Side-chain recognition between a nanobody and a Cellulomonas YbjN domain

The target was a YbjN domain-containing protein from Cellulomonas, possibly represented here by a single domain. Its sequence was: MSTTDLRARVASFFEAREWVVEAAEDPSLMLLHTTDDEAQPWPVLVHVNDEPAGVRIFSVLPDDVPAEHRAAVVELLALINYGLLSGAVEIDLEDGEVRARTGIEIGEAELDDAAFDALLEAALITNLALMDTAWDALHDVAAGRSDAASAAAQIDF

The binder was a nanobody of 120 residues, which began as: QVQLQESGGGLVQPGGSLRLSCAASGSISGALYVGWYRQAPGKQREQVATIIFSGSTNYADSVKGRFTISRDNAKNTVYLQMNSLKPEDTAVYYCNARYAYWDPSERHSWGQGTQVTVSS

In silico complex, binder last:
Amino acid sequence: MSTTDLRARVASFFEAREWVVEAAEDPSLMLLHTTDDEAQPWPVLVHVNDEPAGVRIFSVLPDDVPAEHRAAVVELLALINYGLLSGAVEIDLEDGEVRARTGIEIGEAELDDAAFDALLEAALITNLALMDTAWDALHDVAAGRSDAASAAAQIDF
Amino acid sequence: QVQLQESGGGLVQPGGSLRLSCAASGSISGALYVGWYRQAPGKQREQVATIIFSGSTNYADSVKGRFTISRDNAKNTVYLQMNSLKPEDTAVYYCNARYAYWDPSERHSWGQGTQVTVSS
């Protein structure tokens, strides 16, 4: 299956659910938002990879963590991630960007449309819930208002 | 790479208002978010406000209720309306856009900054 075909399947999935799919500068990426979702104050990216075939969903924190608070955020992410069934929240230590990652690994599998959509929907729901659930803790630790352990204790997984 | 240019800074009295503009040399609709940052002498740069491509906004606690970020996609321009200015708002204000690239070194475009000075 080609990257063009997989990208088209992903775009169709989101458009059918009334998401707006916008082109990104990097053609392997798509920018996504709902037309009327004020409850989601963060950008969503989708990455489509051809070899091996897979789809990754990223909720991106629209605030880089200041250098002096990155170590505390690293601790917070370790506390969060250990308890997750799937996905991860990760930080790029070079610029302080935090993102939640989920996805599907397709590889050489042959998925009909129903199976593909079910897997991608599960990955999407998990991704959005992860960022929503972690949102306050991420901001509190990134701003230095809380230590990691206290912030993690407030998260209701 | 898209270039960003700030304008609209200047000297203003406490309680006054300024409107900053950030003009992009290309499309800003492909950025994950565009934001305003500021740096006072001897301080680290801090985020002031962001607007994501879908239109949602986020503000630093110190400016909530006083500053408003907006954009005009037709002009490829982002604005920061600053009201009820305080001496603590004195800083160089930078525009930043975060683009959808894998490589971290390509993610951000920064403007050169515009000075805002709030004093009596």

The site on the target combined strands bearing Leu29, Leu31, His33, Leu45, His47 and Phe58 with loops containing Pro41, Trp42, Pro43 and Pro62. It was also rich in acidic residues, including Glu25, Asp26, Asp63, Asp64, Asp92, Asp95 and Glu97. The nanobody met this surface with all three CDR loops and part of its framework.

All structures and outcomes described here were computed, and none was measured experimentally. Each variant carried one replacement in the nanobody and was compared with the template, the best design up to that point. Residues are numbered sequentially along each chain, without an antibody numbering scheme.

The first variant was Tyr33Met in CDR1, where the tyrosine had packed against the target's Pro62 and hydrogen-bonded to Asp64. The replacement was predicted to be beneficial, and the variant became the template. Methionine lay against both Pro43 and Pro62, while the nanobody's Arg98 formed a salt bridge with Asp64. A flexible, nonpolar chain probably suited the proline rings, with the acid finding a partner elsewhere.

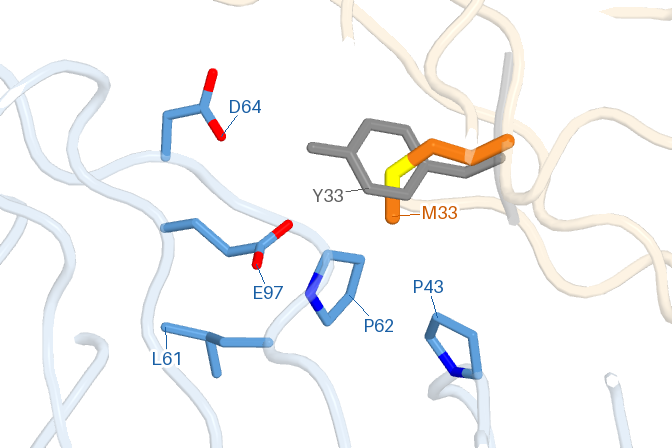
Tyr33Met beside the target's Pro43, Pro62 and Asp64, with the old side chain in gray, the new one in orange and target residues in blue. Throughout, dashed lines are the polar contacts of just the one model drawn; the text follows the consensus of the predictions, so the two can differ.

Trp102Leu changed a CDR3 residue that had spread across the target's Leu29, His47, Phe58 and Arg99. The modelled interaction stayed about the same, and tryptophan was retained. Leucine kept only the contact with His47, which suggested that the full breadth of the indole ring was dispensable in this template.

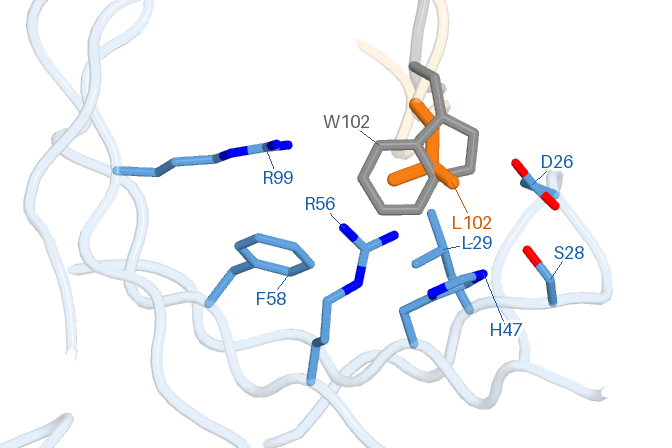
Trp102Leu with the target's Leu29, His47, Phe58 and Arg99.

In CDR2, Asn58Thr replaced an asparagine resting on the target's Pro62. This was predicted to be neutral and was not carried forward. Threonine rested on the same proline, so either small polar residue appeared able to supply the contact.

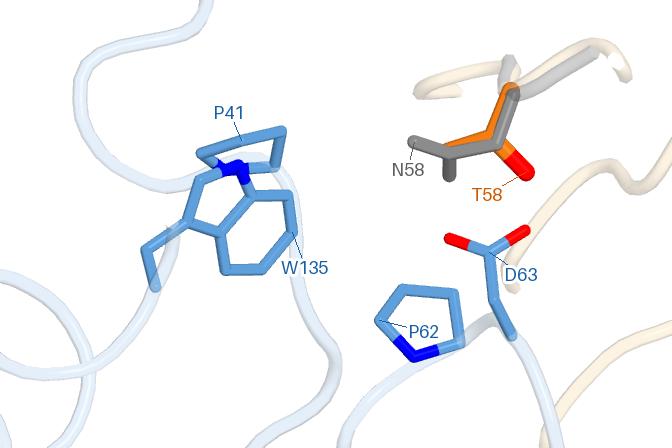
Asn58Thr near the target's Pro62 and Asp63.

Ala100Val enlarged a CDR3 residue whose methyl group had touched the target's Leu45. The variant was a far poorer predicted binder. No reliable bound arrangement emerged, so its contacts could not be assigned. A plausible explanation was that the space beside Leu45 could not accommodate two additional methyl groups.

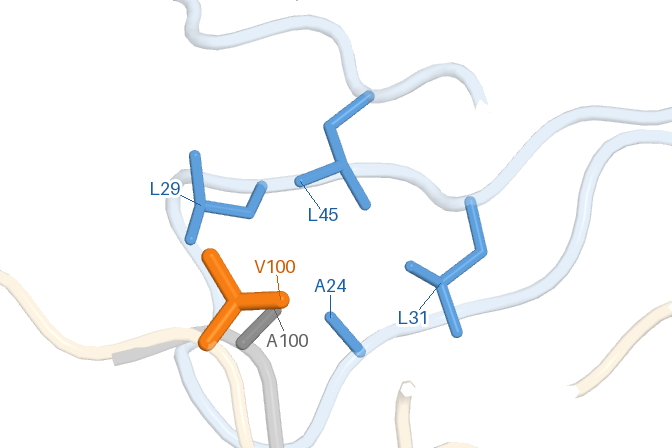
Ala100Val with the target's Ala24, Leu29, Leu31 and Leu45.

Gly30Ile introduced a side chain in CDR1, where glycine had only grazed the target's Leu31. The modelled interaction became weaker, and glycine stayed. Isoleucine packed against Glu25, offering hydrocarbon to a charged residue, and the nanobody's Arg107 came close to the like charge of the target's Arg99. The poor chemical match, or the loss of glycine's backbone freedom, may have accounted for the result.

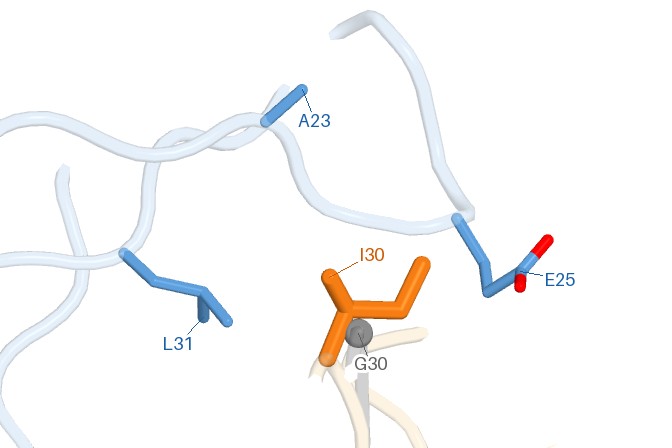
Gly30Ile beside the target's Ala23, Glu25 and Leu31.

Met33Gly removed the side chain that lay against the target's Pro43 and Pro62. This was predicted to be very harmful. Glycine made no lasting contact, and the nanobody's Tyr37 and Gln47 lost their hydrogen bonds to Asp64 and the Pro62 backbone, respectively. New hydrogen bonds to Asp63 and the Leu61 backbone did not compensate. Position 33 seemed to need enough bulk to reach the prolines and steady the neighboring contacts, so methionine remained.

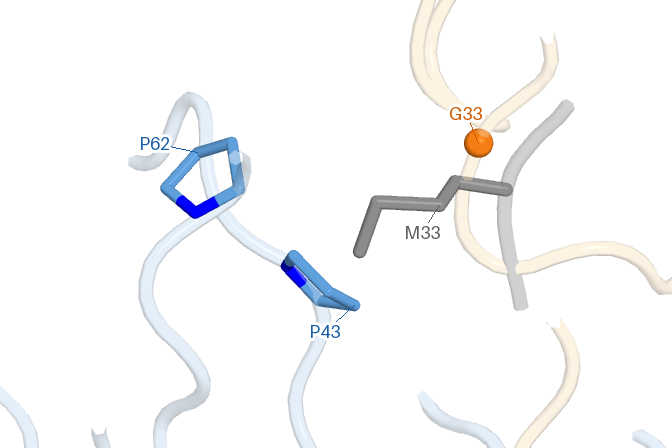
Met33Gly with the target's Pro43 and Pro62.

Tyr101Phe took the hydroxyl from a CDR3 ring lying against the target's Glu25 and Asp26. The replacement was predicted to be harmless but offered no gain, leaving the template unchanged. Phenylalanine touched both acids as before, implying that the hydroxyl had contributed little.

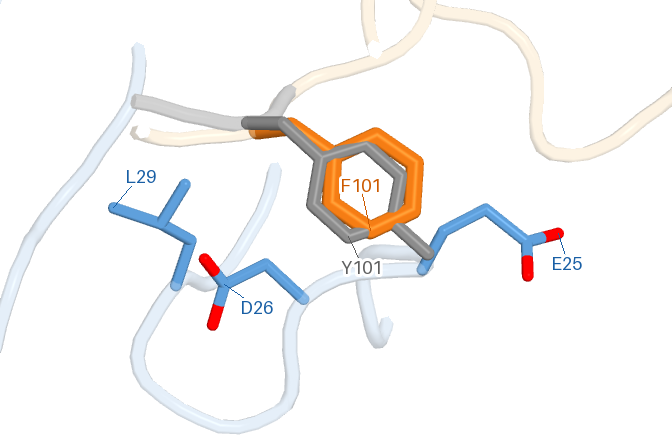
Tyr101Phe next to the target's Glu25, Asp26 and Leu29.

Ser54Arg placed a long, positively charged side chain in CDR2, where serine had touched the target's His33. The variant was a poorer predicted binder and was set aside. Arginine formed a salt bridge with Asp37, packed on Pro41 and hydrogen-bonded to Thr34 and Gln40. Elsewhere, however, the nanobody's Leu32 left Leu45, Met33 left Pro62, and Tyr37 lost its bond to Asp64. The new polar contacts apparently came with a shift in the binder that cost more than they returned.

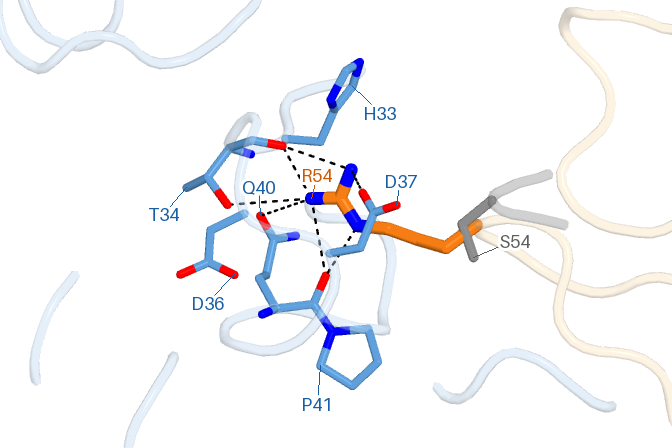
Ser54Arg, with the old binder laid onto the new pose, near the target's His33, Thr34, Asp37, Gln40 and Pro41.

Ala100Leu substituted a longer nonpolar side chain for the alanine against the target's Leu45. It was predicted to be strongly deleterious, and alanine was kept. As with valine, the complex could not be modelled with confidence. Leucine branches farther from the backbone than valine does, so their shared outcome pointed to size as the likely obstacle.

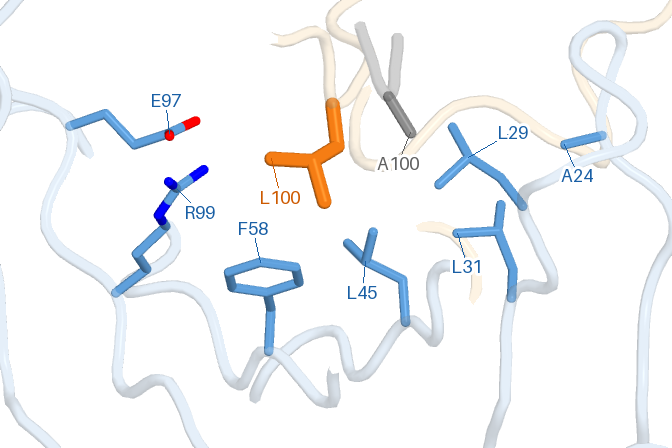
Ala100Leu among the target's Leu29, Leu31, Leu45 and Phe58.

Leu32Tyr altered a CDR1 residue that had packed against the target's Pro43 and Leu45. The modelled interaction grew stronger, and this variant, which also carried Met33, became the template. Tyrosine preserved both contacts and added a hydrogen bond to Glu97, while the nanobody's Ala100 gained contact with Leu29. The benefit probably arose because the ring could cover a nonpolar patch while delivering its hydroxyl to a nearby carboxylate.

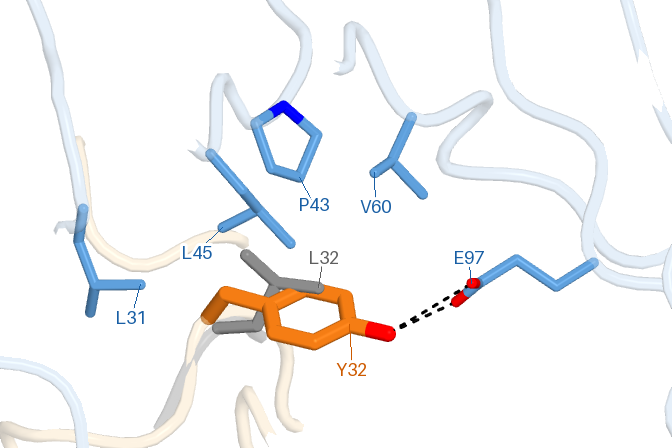
Leu32Tyr with the target's Pro43, Leu45 and Glu97.

Ile52Met exchanged a branched CDR2 side chain, seated against the target's Pro41, Trp42 and Pro43, for an unbranched one. The predicted interaction weakened greatly, and isoleucine remained. Methionine touched the same residues, but the framework residues Tyr37 and Gln47 lost their hydrogen bonds to the target's Pro62–Asp64 loop. Isoleucine's compact shape may have helped to position the binder for those bonds.

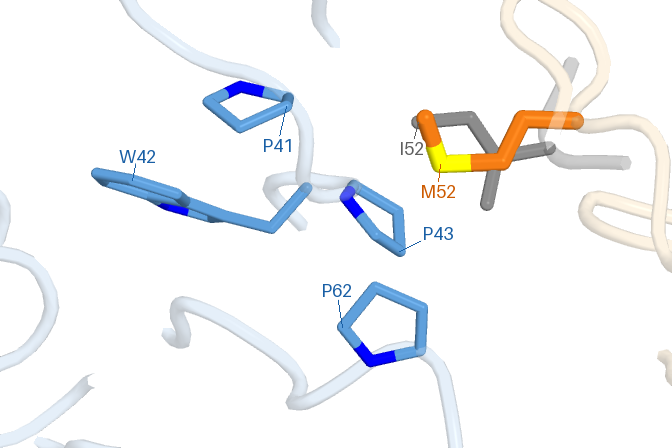
Ile52Met against the target's Pro41, Trp42 and Pro43.

Ala100Ser added a hydroxyl to the alanine, which in this template touched the target's Leu29 and Leu45 and shared a backbone hydrogen bond with Asp26. The change was predicted to be neutral and was not adopted. Serine only brushed the leucines and lacked the backbone bond, while the nanobody's Trp102 traded contacts with Asp26 and Phe58 for others with Ser28 and Asn49. Set beside valine and leucine, serine suggested that smallness mattered more here than hydrophobicity.

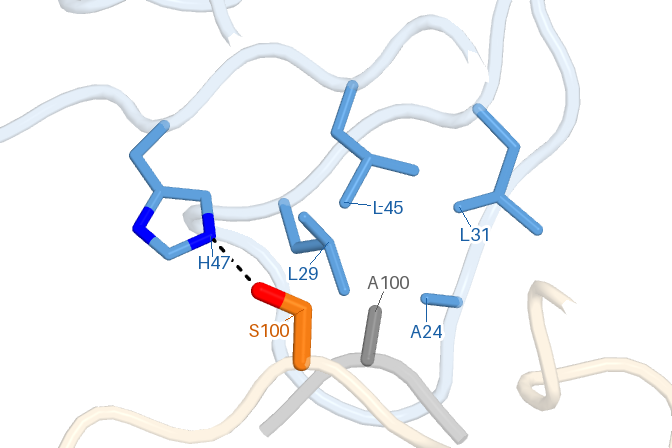
Ala100Ser near the target's Leu29, Leu31 and Leu45.

Ile52Leu put an isomer in place of the isoleucine on the target's Pro41, Trp42 and Pro43. The result was a much poorer predicted binder, and the template stood. Leucine kept Trp42 and Pro43, but both it and the nanobody's Ser56 lost touch with Pro41. Since methionine had also fared badly, similar size and hydrophobicity were evidently insufficient. Branching next to the backbone, which only isoleucine had among the three, was the likely requirement.

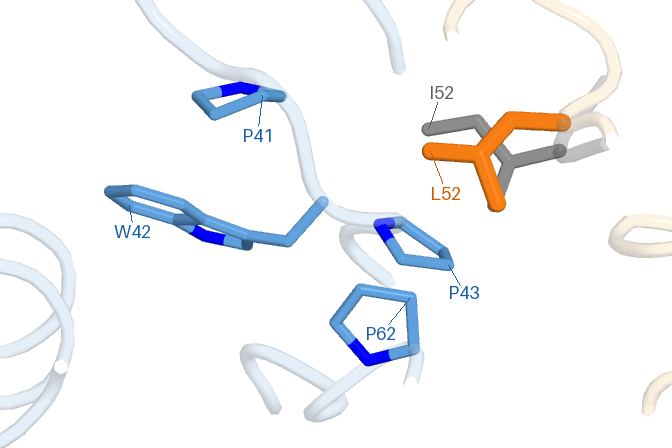
Ile52Leu against the target's Pro41, Trp42 and Pro43.

Tyr101Val removed the aromatic ring that packed on the target's Glu25. Predicted binding was essentially unchanged, and tyrosine was left in place. Valine made only glancing contact with Glu25, Asp26 and Leu29. Together with the phenylalanine variant, this indicated that the interface depended little on the side chain at position 101.

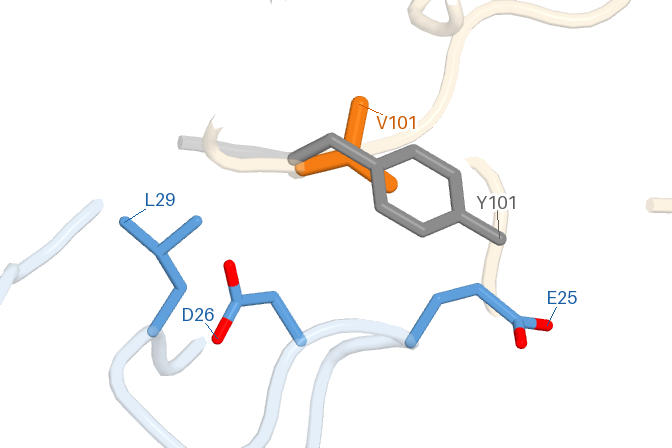
Tyr101Val next to the target's Glu25, Asp26 and Leu29.

Ser54Gly deleted the small side chain resting on the target's His33. This was predicted to be harmless, without an advantage that would displace serine. Glycine scarcely reached His33, and the nanobody's Phe53 gained contact with Glu22 while losing Pro43. Position 54 appeared to tolerate a smaller residue more readily than the bulk and charge of arginine.

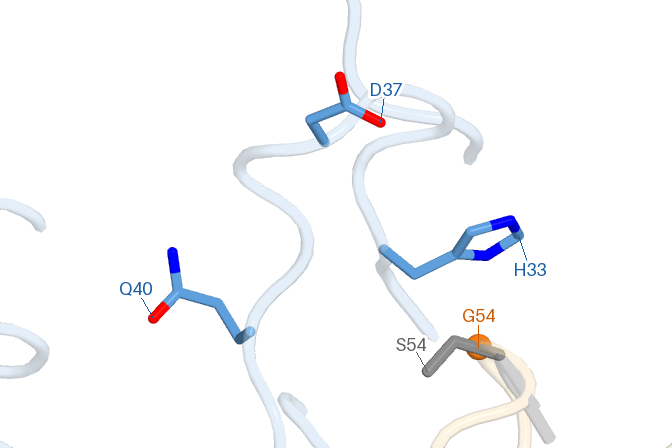
Ser54Gly near the target's His33, Asp37 and Gln40.

Trp102Thr replaced a tryptophan that now packed against the target's His47, Arg56 and Phe58 and hydrogen-bonded through its backbone to Asp26. The modelled interaction became far weaker, so tryptophan stayed. Threonine held no persistent contact with the target, and the backbone bond between the nanobody's Ala100 and Asp26 also disappeared. Leucine had been tolerated, although in an earlier template, so this position probably needed a nonpolar side chain long enough to reach His47 and support the loop.

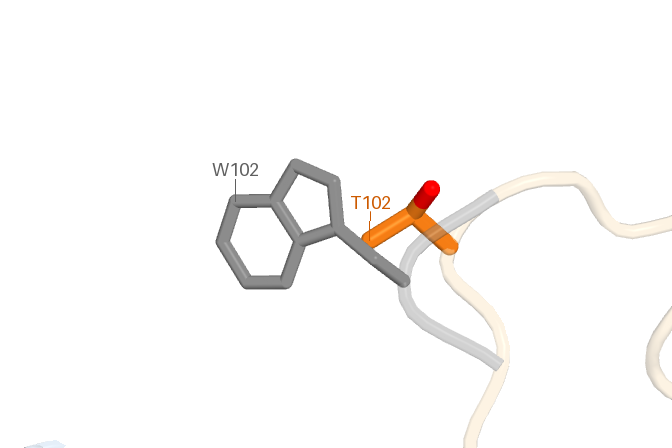
Trp102Thr, with the old binder laid onto the new pose and no target residue close enough to be drawn.

Phe53His changed a CDR2 ring that lay against the target's Leu31, Leu32, His33 and Pro43. The replacement was predicted to be helpful, and the variant became the template. Histidine touched the same residues, so the contacts did not explain the gain. A smaller, more polar ring may simply have suited this partly polar surface.

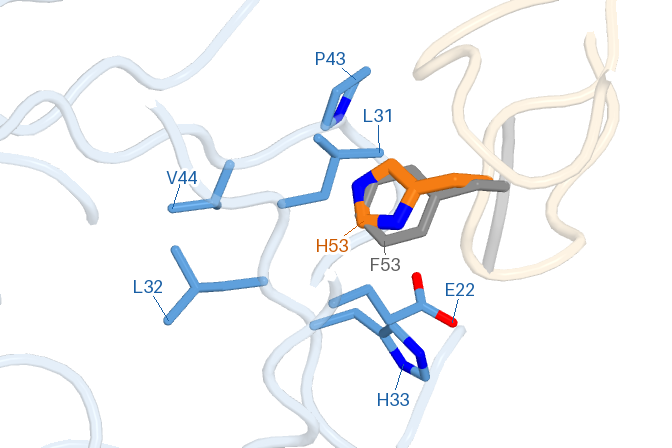
Phe53His with the target's Leu31, Leu32, His33 and Pro43.

The best design overall was Leu32Tyr + Tyr33Met + Phe53His. It was a far better predicted binder than the starting nanobody, and its interface was modelled with confidence. Its sequence was: QVQLQESGGGLVQPGGSLRLSCAASGSISGAYMVGWYRQAPGKQREQVATIIHSGSTNYADSVKGRFTISRDNAKNTVYLQMNSLKPEDTAVYYCNARYAYWDPSERHSWGQGTQVTVSS

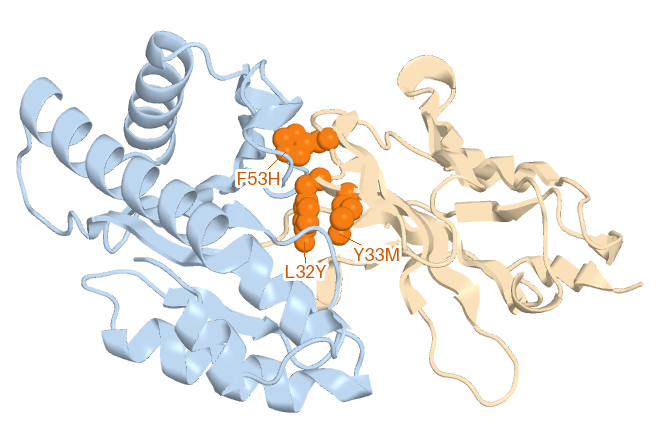
The whole final complex, with the target in pale blue, the nanobody in pale orange and the side chains that differ from the start as orange spheres.

The predictions favored a binder fitted closely to the target's prolines and neighboring leucines. In CDR1, this meant tyrosine at position 32, covering Pro43 and Leu45 while bonding to Glu97, and methionine at 33 against Pro62. In CDR2, it meant isoleucine at 52 on the Pro41–Pro43 loop, histidine at 53 and a small residue at 54. In CDR3, it meant alanine or serine at 100 and a sizeable nonpolar residue at 102, whereas positions 58 and 101 accepted the alternatives tried. The nanobody's Tyr37, Gln47, Arg98 and Arg107 paired with the target's acidic surroundings in the final model, although they were never varied.

The predictions disfavored valine or leucine at 100, methionine or leucine at 52, glycine at 33, threonine at 102, isoleucine at 30 and arginine at 54. Added contacts alone were a poor guide: the replacements predicted to help adjusted the chemistry of positions already on the target while preserving most of their packing.